# Side-chain changes at the interface of an antibody Fv and a DUF1330 protein

A tryptophan set in a helix is the most distinctive residue of the site considered here, a largely helical surface of a bacterial DUF1330 domain-containing protein. Acidic, small polar and other hydrophobic side chains share this surface with it.

Target sequence: MPEDPPPCTLVQLFLPLRGADGHPWPRTLFDGVRDELTTRFGGATAFLRAPAAGAWEDPGGEVQRDEVVLVEVMTDGLDRAWWADYRASLETRFAQQAVLIRAMAVERL

Starting antibody Fv: VH: QVQLVQSGAEVKKPGSSVKVSCKASGGNVSSSFIHWVRQAPGQGLEWIGRILFRSGSPNYNQKFKGRATITADKSTSTAYMELSSLRSEDTAVYYCAREDKSKGAAIGYWGQGTLVTVSS VL: QIQLTQSPSSLSASVGDRVTITCSASSSGILLYWYQQKPGKAPKAWIYYTENLLSGVPSRFSGSGSGTDYTLTISSLQPEDFATYYCQQLNFSSSTFGGGTKVEIK

In silico complex, binder last:
């Protein structure tokens, strides 16, 4: 029987823009993540996810600023052991107790 | 309190193997990366590799692939580094060391070092 | 594998001198760390992410750099600063140390 192609998976990494002191992490930290994933999987896209801004969107006053950098990568299959190790490295690099990583089955068109 | 305790000094003959142990305690050991770094007498630091306790998956310096084997035993919180086909150039102090998660993966916690002497 | 070249390999300086140590990388986009080591002792982490001092590191120490070129500076050398300093890079798959710079009393 011919072997089915591996499933395509979109993996999303939610990284904080700022450390506990409120200063942004260095750009090289985010570039390093993108470069590592590009080397491993052939490409990665990083987005700065800005929360909704301005008092017009929050009638109670100051806009809550939960700045995250969303990094996405498309993979063939999902190597759970590799991602567990990778997440642990991000928790250290970004000084987090836990880094949110989620994966979704997708179709590559 | 983070602590790394290594096995004692060893004297080995060329061609043999050595296995150094590193017992880790304090903090969340299973999510910690343990590094192995050596230093020959009068020389600089040389990275051998690292391992995460949770997965047991090591990464190696290319120089040591094929000779070094890094393993971890989660049940005893002990990491091991085995170096085979020993040569006199492998005489060094071998350190295990643990990343400081609050300081960007800086290697903040070091064992006391294990002297391995390779002589005929 | 990324190579780190430290310069100079050794230097002699007097108490009170400004000391600068360089670390050059074979490629950009690295996370750079500095370590201090005294004879007979394990290294101590000193600076992480180019410029952030570890706890207990005196403010006379600073780090800077970007791309491939990085420096460690001691603004006014003190007797306890005589040691060997190493740069290090670390990414997910590997790490490299520089060759070290020995700072000696003149």
């Amino acid at each position: 029987m011919p072997e089915d192609p591996p499933p395509c998976t979109l993996v999303q990494l939610f990284l904080p823009l700022r450390g506990a002191d409120g200063h942004p992490w260095p750009r090289t930290l985010f570039d390093g993540v993108r470069d590592e994933l590009t080397t491993r999987f052939g490409g990665a896209t990083a987005f700065l996810r800005a929360p909704a801004a301005g008092a017009w969107e929050d009638p109670g006053g100051e806009v809550q600023r939960d700045e995250v950098v969303l990094v996405e990568v498309m993979t063939d299959g999902l190597d759970r052991a590799w991602w567990a190790d990778y997440r642990a490295s991000l928790e250290t690099r970004f000084a987090q107790q836990a880094v949110l990583i989620r994966a979704m089955a997708v179709e590559r068109l | 309190q983070v602590q790394l305790v290594q096995s004692g000094a060893e004297v080995k003959k060329p061609g043999s193997s050595v296995k150094v142990s590193c017992k880790a305690s304090g903090g969340n050991v299973s999510s910690s990366f343990i590094h192995w770094v050596r230093q020959a007498p009068g020389q600089g630091l040389e990275w051998i590799g690292r391992i995460l306790f949770r997965s047991g998956s090591p990464n190696y310096n290319q120089k040591f692939k094929g000779r070094a084997t890094i393993t971890a035993d989660k049940s005893t919180s002990t990491a091991y580094m085995e170096l085979s086909s020993l040569r006199s150039e492998d005489t060094a102090v071998y350190y295990c060391a643990r990343e400081d998660k609050s300081k960007g993966a800086a290697i903040g916690y070091w064992g006391q070092g294990t002297l391995v002497t390779v002589s005929s | 594998q990324i190579q780190l070249t430290q310069s100079p390999s050794s230097l002699s300086a007097s108490v009170g001198d400004r000391v600068t140590i360089t670390c050059s990388a074979s490629s950009s986009g690295i996370l750079l760390y500095w370590y201090q080591q005294k004879p007979g002792k394990a290294p101590k982490a000193w600076i992480y992410y180019t410029e952030n001092l570890l706890s207990g590191v005196p403010s006379r120490f600073s780090g800077s750099g970007s791309g491939t070129d990085y420096t460690l500076t001691i603004s006014s050398l003190q007797p306890e600063d005589f040691a060997t300093y190493y740069c290090q890079q670390l990414n997910f798959s590997s790490s490299t140390f520089g060759g070290g710079t020995k700072v000696e009393i003149k």

All structures and effects described here come from computation, and none has been measured in an experiment. Binder residues carry the prefix H: or L: for the heavy or light chain, and target residues have no prefix. Numbering runs sequentially along each chain and follows no antibody scheme. Each variant is built on the best design so far, and its changes are carried forward only where stated.

## 1. H:E99T + H:A105F

H:Glu99 and H:Ala105, both in CDR-H3, rest against the target's Thr92. Introducing threonine and phenylalanine at these positions greatly lowers the predicted affinity. The variant cannot be placed on the target with confidence. A phenyl ring may be too large for the space alanine occupies, but the effects of the two changes cannot be separated.

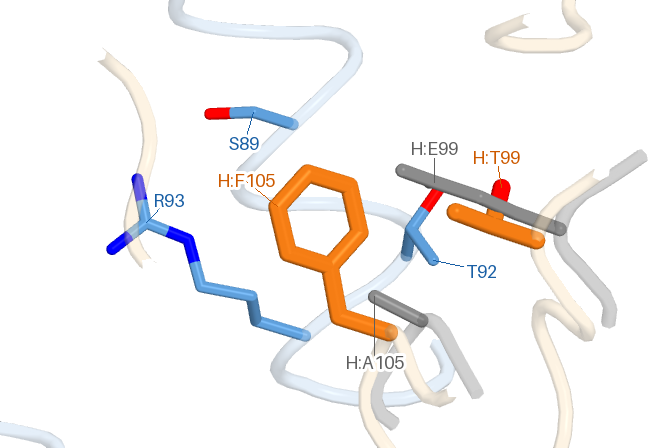
H:E99T + H:A105F near Ser89, Thr92 and Arg93, with old side chains in gray, new ones in orange and target residues in blue. The close-ups each come from a single predicted structure, whose polar contacts are dashed; the text counts only contacts that most of the models share.

## 2. H:F33H

Histidine replaces H:Phe33 of CDR-H1, which lies over Ala88 and Ser89. In the model, this variant seems to bind less strongly than the best design so far. Histidine keeps the Ser89 contact and hydrogen-bonds to Asp85, but leaves Ala88. Hydrogen bonds from H:Arg54 to the Ala84 backbone and from H:Ser55 to Asp85 disappear. The polar ring probably covers this patch less well while unsettling its neighbours.

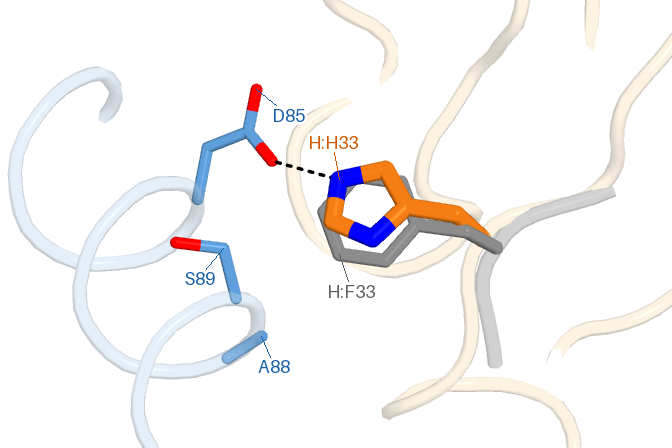
H:F33H beside Asp85, Ala88 and Ser89.

## 3. H:D100Q

H:Asp100 in CDR-H3 only grazes Thr92. Once glutamine is introduced, the modelled interaction persists essentially unaltered. Glutamine is equally peripheral, suggesting that the negative charge here contributes little.

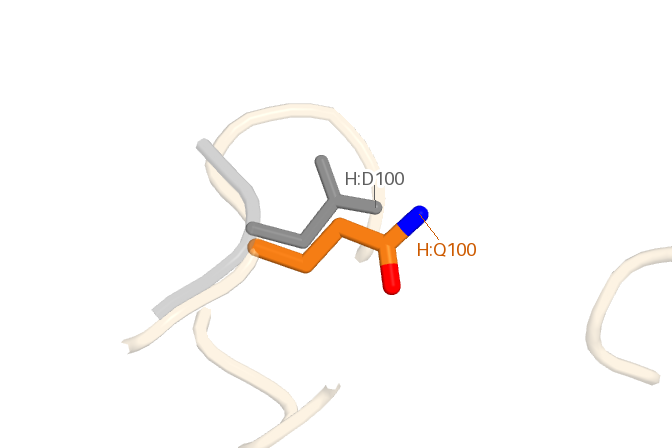
H:D100Q, with no target residue near enough to be shown.

## 4. L:N91T

L:Asn91 in CDR-L3 makes marginal contact with Glu36. Introducing threonine keeps the predicted affinity about level. The contact remains faint, so one small, neutral polar side chain apparently serves as well as the other.

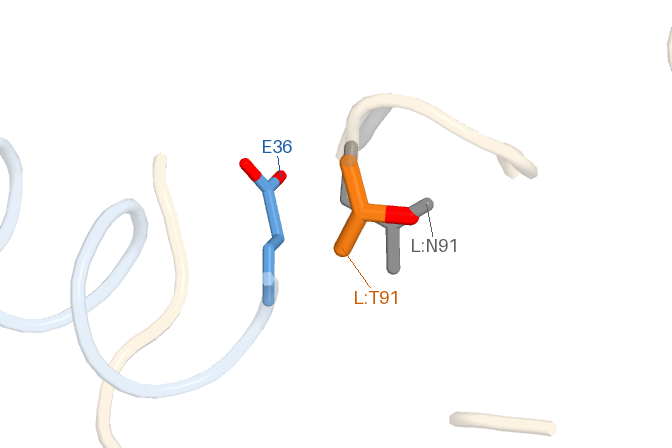
L:N91T next to Glu36.

## 5. L:F92H

L:Phe92 of CDR-L3, here changed to histidine, nestles among Trp82, Asp85, Tyr86 and Ser89, while its backbone hydrogen-bonds to Glu36. The variant is predicted to bind far less strongly than the best design so far, and no reliable arrangement of the complex emerges. Histidine is aromatic but smaller and more polar, which suggests that the surface around Trp82 and Tyr86 needs a hydrophobic ring.

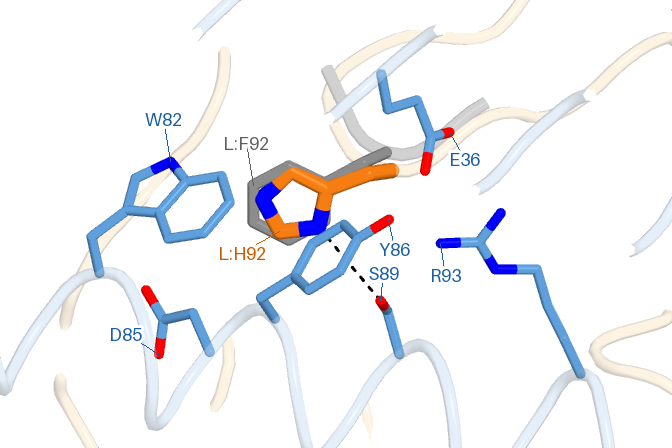
L:F92H among Glu36, Trp82, Asp85, Tyr86 and Ser89.

## 6. H:S55N + H:A105Y

H:Ser55 in CDR-H2 hydrogen-bonds to Asp85, and H:Ala105 sits against Thr92. Once asparagine and tyrosine take their places, the computed interaction weakens sharply, and the binder's position becomes uncertain. As in variant 1, crowding by a ring at H:105 is plausible, although losing the serine may also matter.

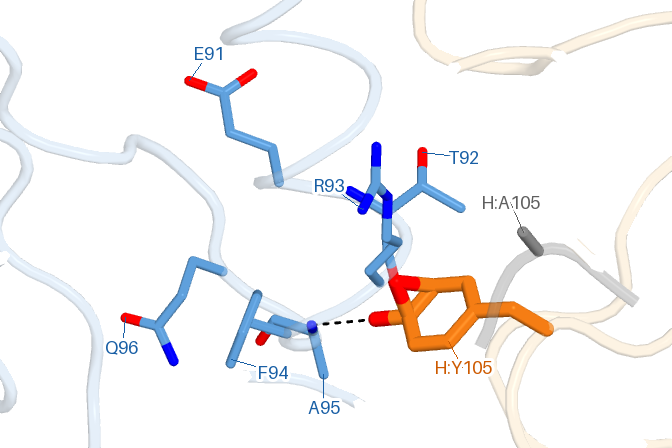
H:A105Y alongside the target stretch from Glu91 to Gln96.

## 7. H:F53I + H:K103Y

Neither H:Phe53 in CDR-H2 nor H:Lys103 in CDR-H3 touches the target consistently. Introducing isoleucine and tyrosine raises the predicted affinity, and both changes are carried forward. The new residues also lack lasting contacts, but H:Lys101 now reaches Ala95. The benefit may arise indirectly through loop shape, though the contacts do not establish this, and neither change can be credited alone.

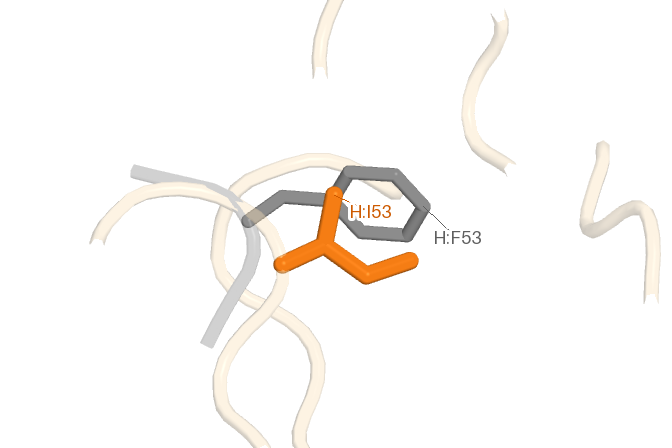
H:F53I, with no target residue close enough to appear.

## 8. H:A105S + H:G108A

Serine replaces H:Ala105, which contacts Thr92, and alanine replaces H:Gly108, a CDR-H3 residue without a regular target partner. This variant seems, by prediction, to bind about as strongly as the best design so far. Serine brushes Ser89, Thr92 and Arg93, while H:Ala108 stays unengaged. The result fits the idea that H:105 accepts small side chains, even polar ones.

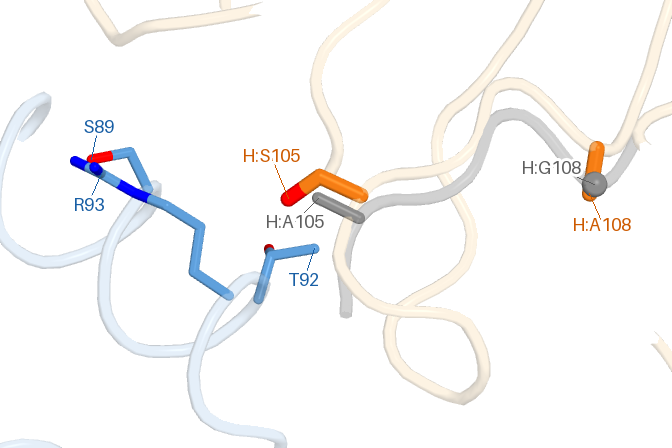
H:A105S + H:G108A with Ser89, Thr92 and Arg93.

## 9. H:K101R

H:Lys101 in CDR-H3 stretches along Glu91, Thr92, Ala95 and Gln96, and hydrogen-bonds to the Gln96 backbone. Once arginine is introduced, the predicted interaction stays much the same. Arginine retains only the Glu91 and Ala95 contacts, and a hydrogen bond from H:Ser57 to Asp85 is lost. The lysine's particular contacts therefore appear dispensable.

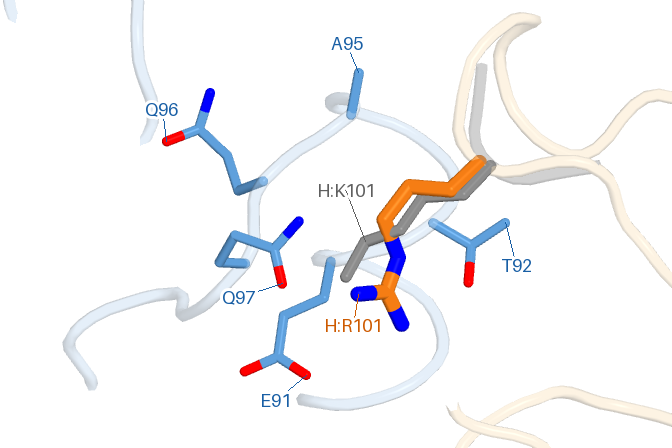
H:K101R near Glu91, Thr92, Ala95 and Gln96.

## 10. H:A105G

The methyl group of H:Ala105 lies by Thr92. Introducing glycine leaves the computed affinity roughly where it was. Glycine only skims Thr92, while H:Ser57 loses its bond to Asp85 and H:Lys101 its contact with Ala95. Staying small probably matters more here than any packing the methyl provides.

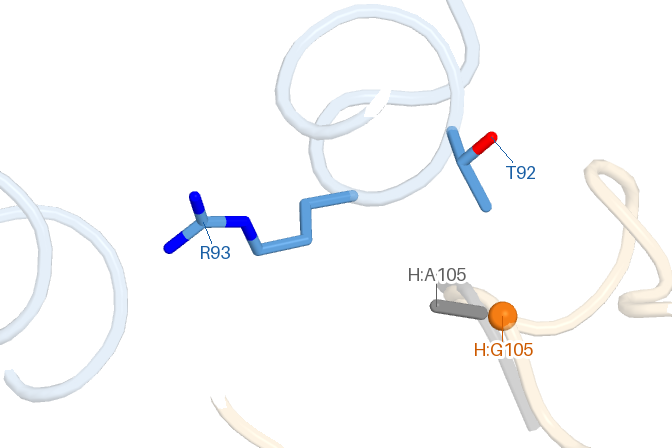
H:A105G beside Thr92 and Arg93.

## 11. L:S93F

Phenylalanine replaces L:Ser93, a CDR-L3 residue with no persistent target contact. The variant is predicted to bind more strongly than the best design so far, and the change is carried forward. The ring settles against Glu36 and Thr39, both in helical positions. Although these residues are polar, their methylene and methyl groups offer nonpolar surface, and covering it probably extends the interface beside L:Phe92.

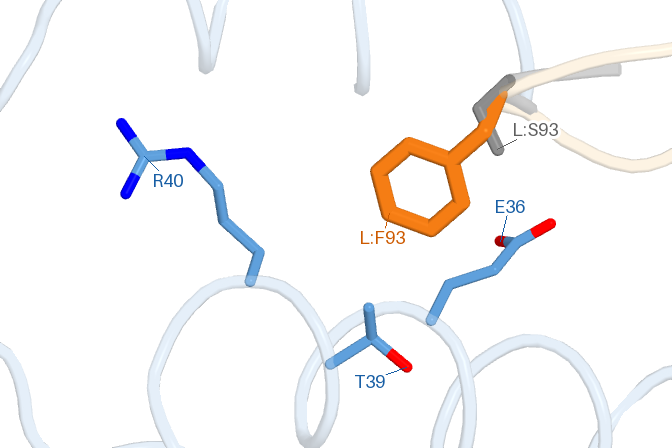
L:S93F with Glu36, Thr39 and Arg40.

## 12. L:F93Q

L:Phe93 now covers Glu36 and Thr39. Once glutamine is introduced in its place, the modelled interaction weakens, so phenylalanine stays. Like the earlier serine, glutamine forms no stable contact. Length and hydrogen-bonding capacity seem a poor substitute for a broad nonpolar face.

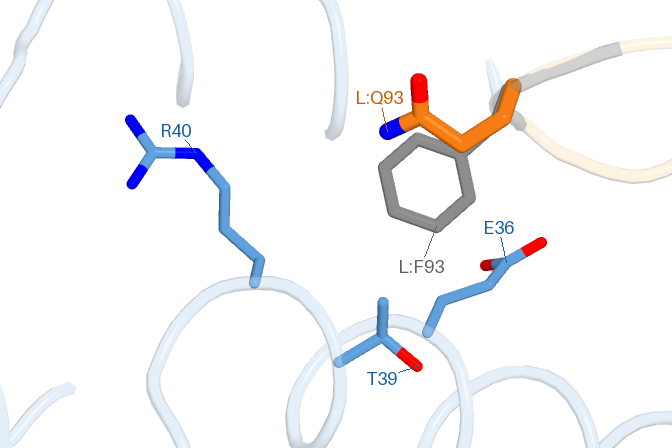
L:F93Q near Glu36, Thr39 and Arg40.

## 13. H:F33L + L:F92L

H:Phe33 contacts Ala88 and Ser89, while L:Phe92 lies against Glu36, Trp82, Asp85, Tyr86 and Ser89. Introducing leucine at both positions lowers the predicted affinity severely and leaves no trustworthy binding geometry. Since leucine is also hydrophobic, ring size or flatness probably matters at one or both positions.

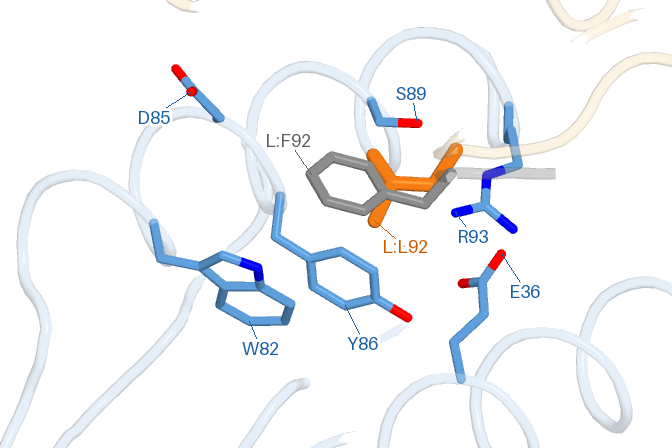
L:F92L among Glu36, Trp82, Asp85, Tyr86 and Ser89.

## 14. H:L52N + L:I30Y

Asparagine replaces H:Leu52 of CDR-H2, which leans on Asp85 and Ala88, and tyrosine replaces L:Ile30 of CDR-L1, which just reaches Thr28. In the model, this variant seems to bind about as strongly as the best design so far. Asparagine hydrogen-bonds to Asp85, whereas tyrosine finds no regular partner. H:Ser31 gains contact with Thr92, and H:Lys101 leaves Ala95. These gains and losses may cancel.

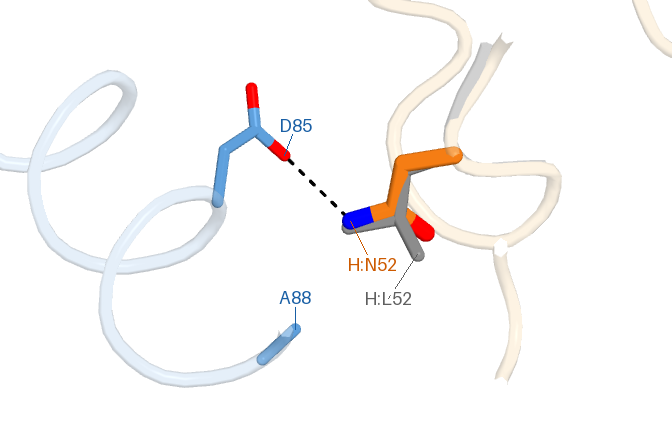
H:L52N beside Asp85 and Ala88.

## 15. H:L52D + L:F92N

H:Leu52 adjoins Asp85 and Ala88, and L:Phe92 occupies the patch around Trp82 and Tyr86. Once aspartate and asparagine are introduced, the predicted interaction weakens greatly. Aspartate puts a negative charge near Asp85, and asparagine keeps only a glancing contact with Glu36. H:Glu99 comes to rest on Thr92, but L:Phe93 loses Thr39 and H:Lys101 loses Ala95. Charge repulsion and lost aromatic packing may both contribute.

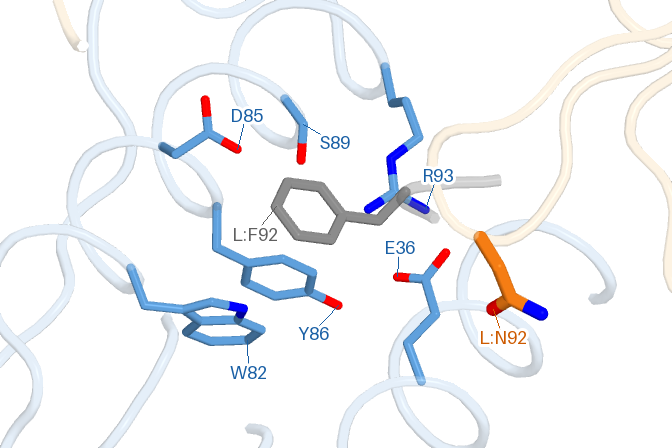
L:F92N with Glu36, Trp82, Asp85, Tyr86 and Ser89.

## 16. H:G104D

H:Gly104 in CDR-H3 lightly touches Thr92 and Arg93. Introducing aspartate lowers the computed affinity. The new side chain meets Trp25 in a target loop, H:Ala105 gains contact with Arg93, and H:Lys101 parts from Ala95. The added packing may not repay the cost of placing a carboxylate against an indole, or the binder loop may need glycine's flexibility.

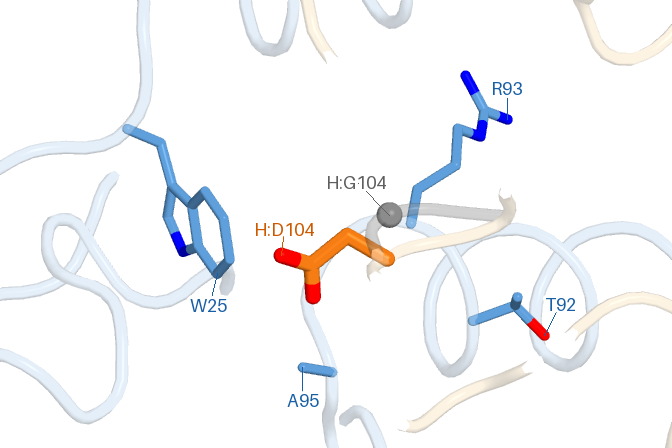
H:G104D near Trp25, Thr92, Arg93 and Ala95.

## 17. H:R54T + L:N91R

Threonine replaces H:Arg54 of CDR-H2, now only loosely touching Ala84 and Ala88, and arginine replaces L:Asn91 at the edge of Glu36. The variant is expected to bind far less strongly than the best design so far. Threonine has no consistent contact, while the new arginine forms a salt bridge with Asp35. These contacts do not explain so large a loss, and either change could be responsible.

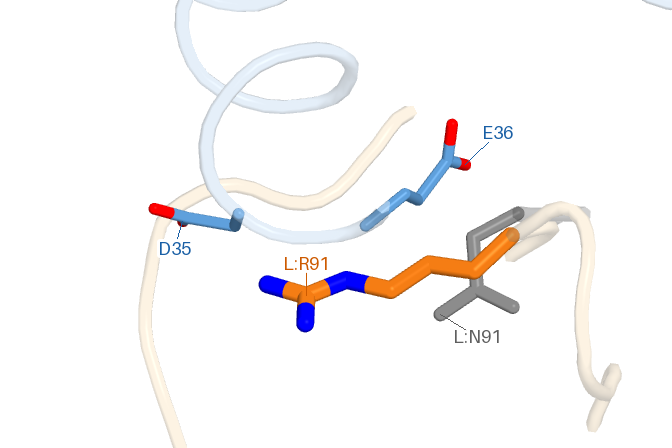
L:N91R beside Asp35 and Glu36.

## 18. H:K101P

H:Lys101 contacts Glu91, Thr92, Ala95 and Gln96, with a hydrogen bond to the Gln96 backbone. Once proline is introduced, the modelled interaction persists at about the same strength. Proline touches Thr92 alone. Together with the arginine variant, this suggests that neither length nor positive charge is essential here.

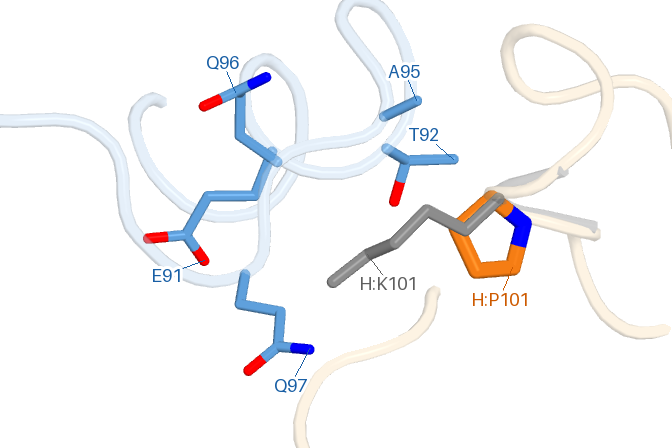
H:K101P near Glu91, Thr92, Ala95 and Gln96.

## The resulting design and the preferences of the site

The best design overall is variant 11, which carries H:F53I + H:K103Y + L:S93F. It is predicted to bind far more strongly than the starting Fv, and its interface is modelled with confidence.

Final sequence: VH: QVQLVQSGAEVKKPGSSVKVSCKASGGNVSSSFIHWVRQAPGQGLEWIGRILIRSGSPNYNQKFKGRATITADKSTSTAYMELSSLRSEDTAVYYCAREDKSYGAAIGYWGQGTLVTVSS VL: QIQLTQSPSSLSASVGDRVTITCSASSSGILLYWYQQKPGKAPKAWIYYTENLLSGVPSRFSGSGSGTDYTLTISSLQPEDFATYYCQQLNFFSSTFGGGTKVEIK

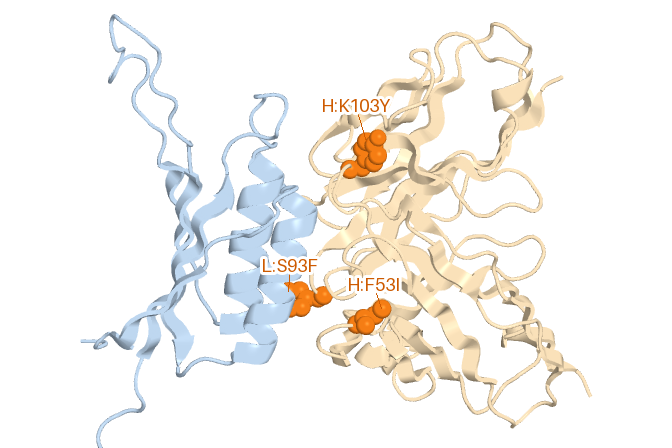
The whole final complex, with the target in pale blue, the binder in pale orange and side chains that differ from the start as orange spheres.

The predictions favor an interface carried by nonpolar aromatic rings laid against helical surface. L:Phe92 is the clearest case: it covers the patch around Trp82 and Tyr86, and every variant lacking it fares far worse. Beside it, L:Phe93 covers Glu36 and Thr39 where serine and glutamine do not, and H:Phe33 suits Ala88 and Ser89 better than histidine does.

Around this core, H:Leu52 and H:Ser55 meet Asp85, where an acidic partner is probably best avoided. L:Leu31 rests on Thr28 and Leu29, while L:Tyr49 contacts Trp25, Pro26 and Leu29 and hydrogen-bonds to the Arg93 backbone. Neither light-chain position is varied, so their preferences remain untested. H:Ile53 and H:Tyr103 are favored as a pair despite lacking lasting contacts, whereas H:101 accepts very different side chains despite its extensive ones.

Near Thr92, the predictions favor a compact CDR-H3, with glycine preferred to aspartate at H:104 and alanine, serine or glycine at H:105. They argue against polar replacements for the interface phenylalanines and, on the weaker evidence of paired changes, against bulky rings at H:105.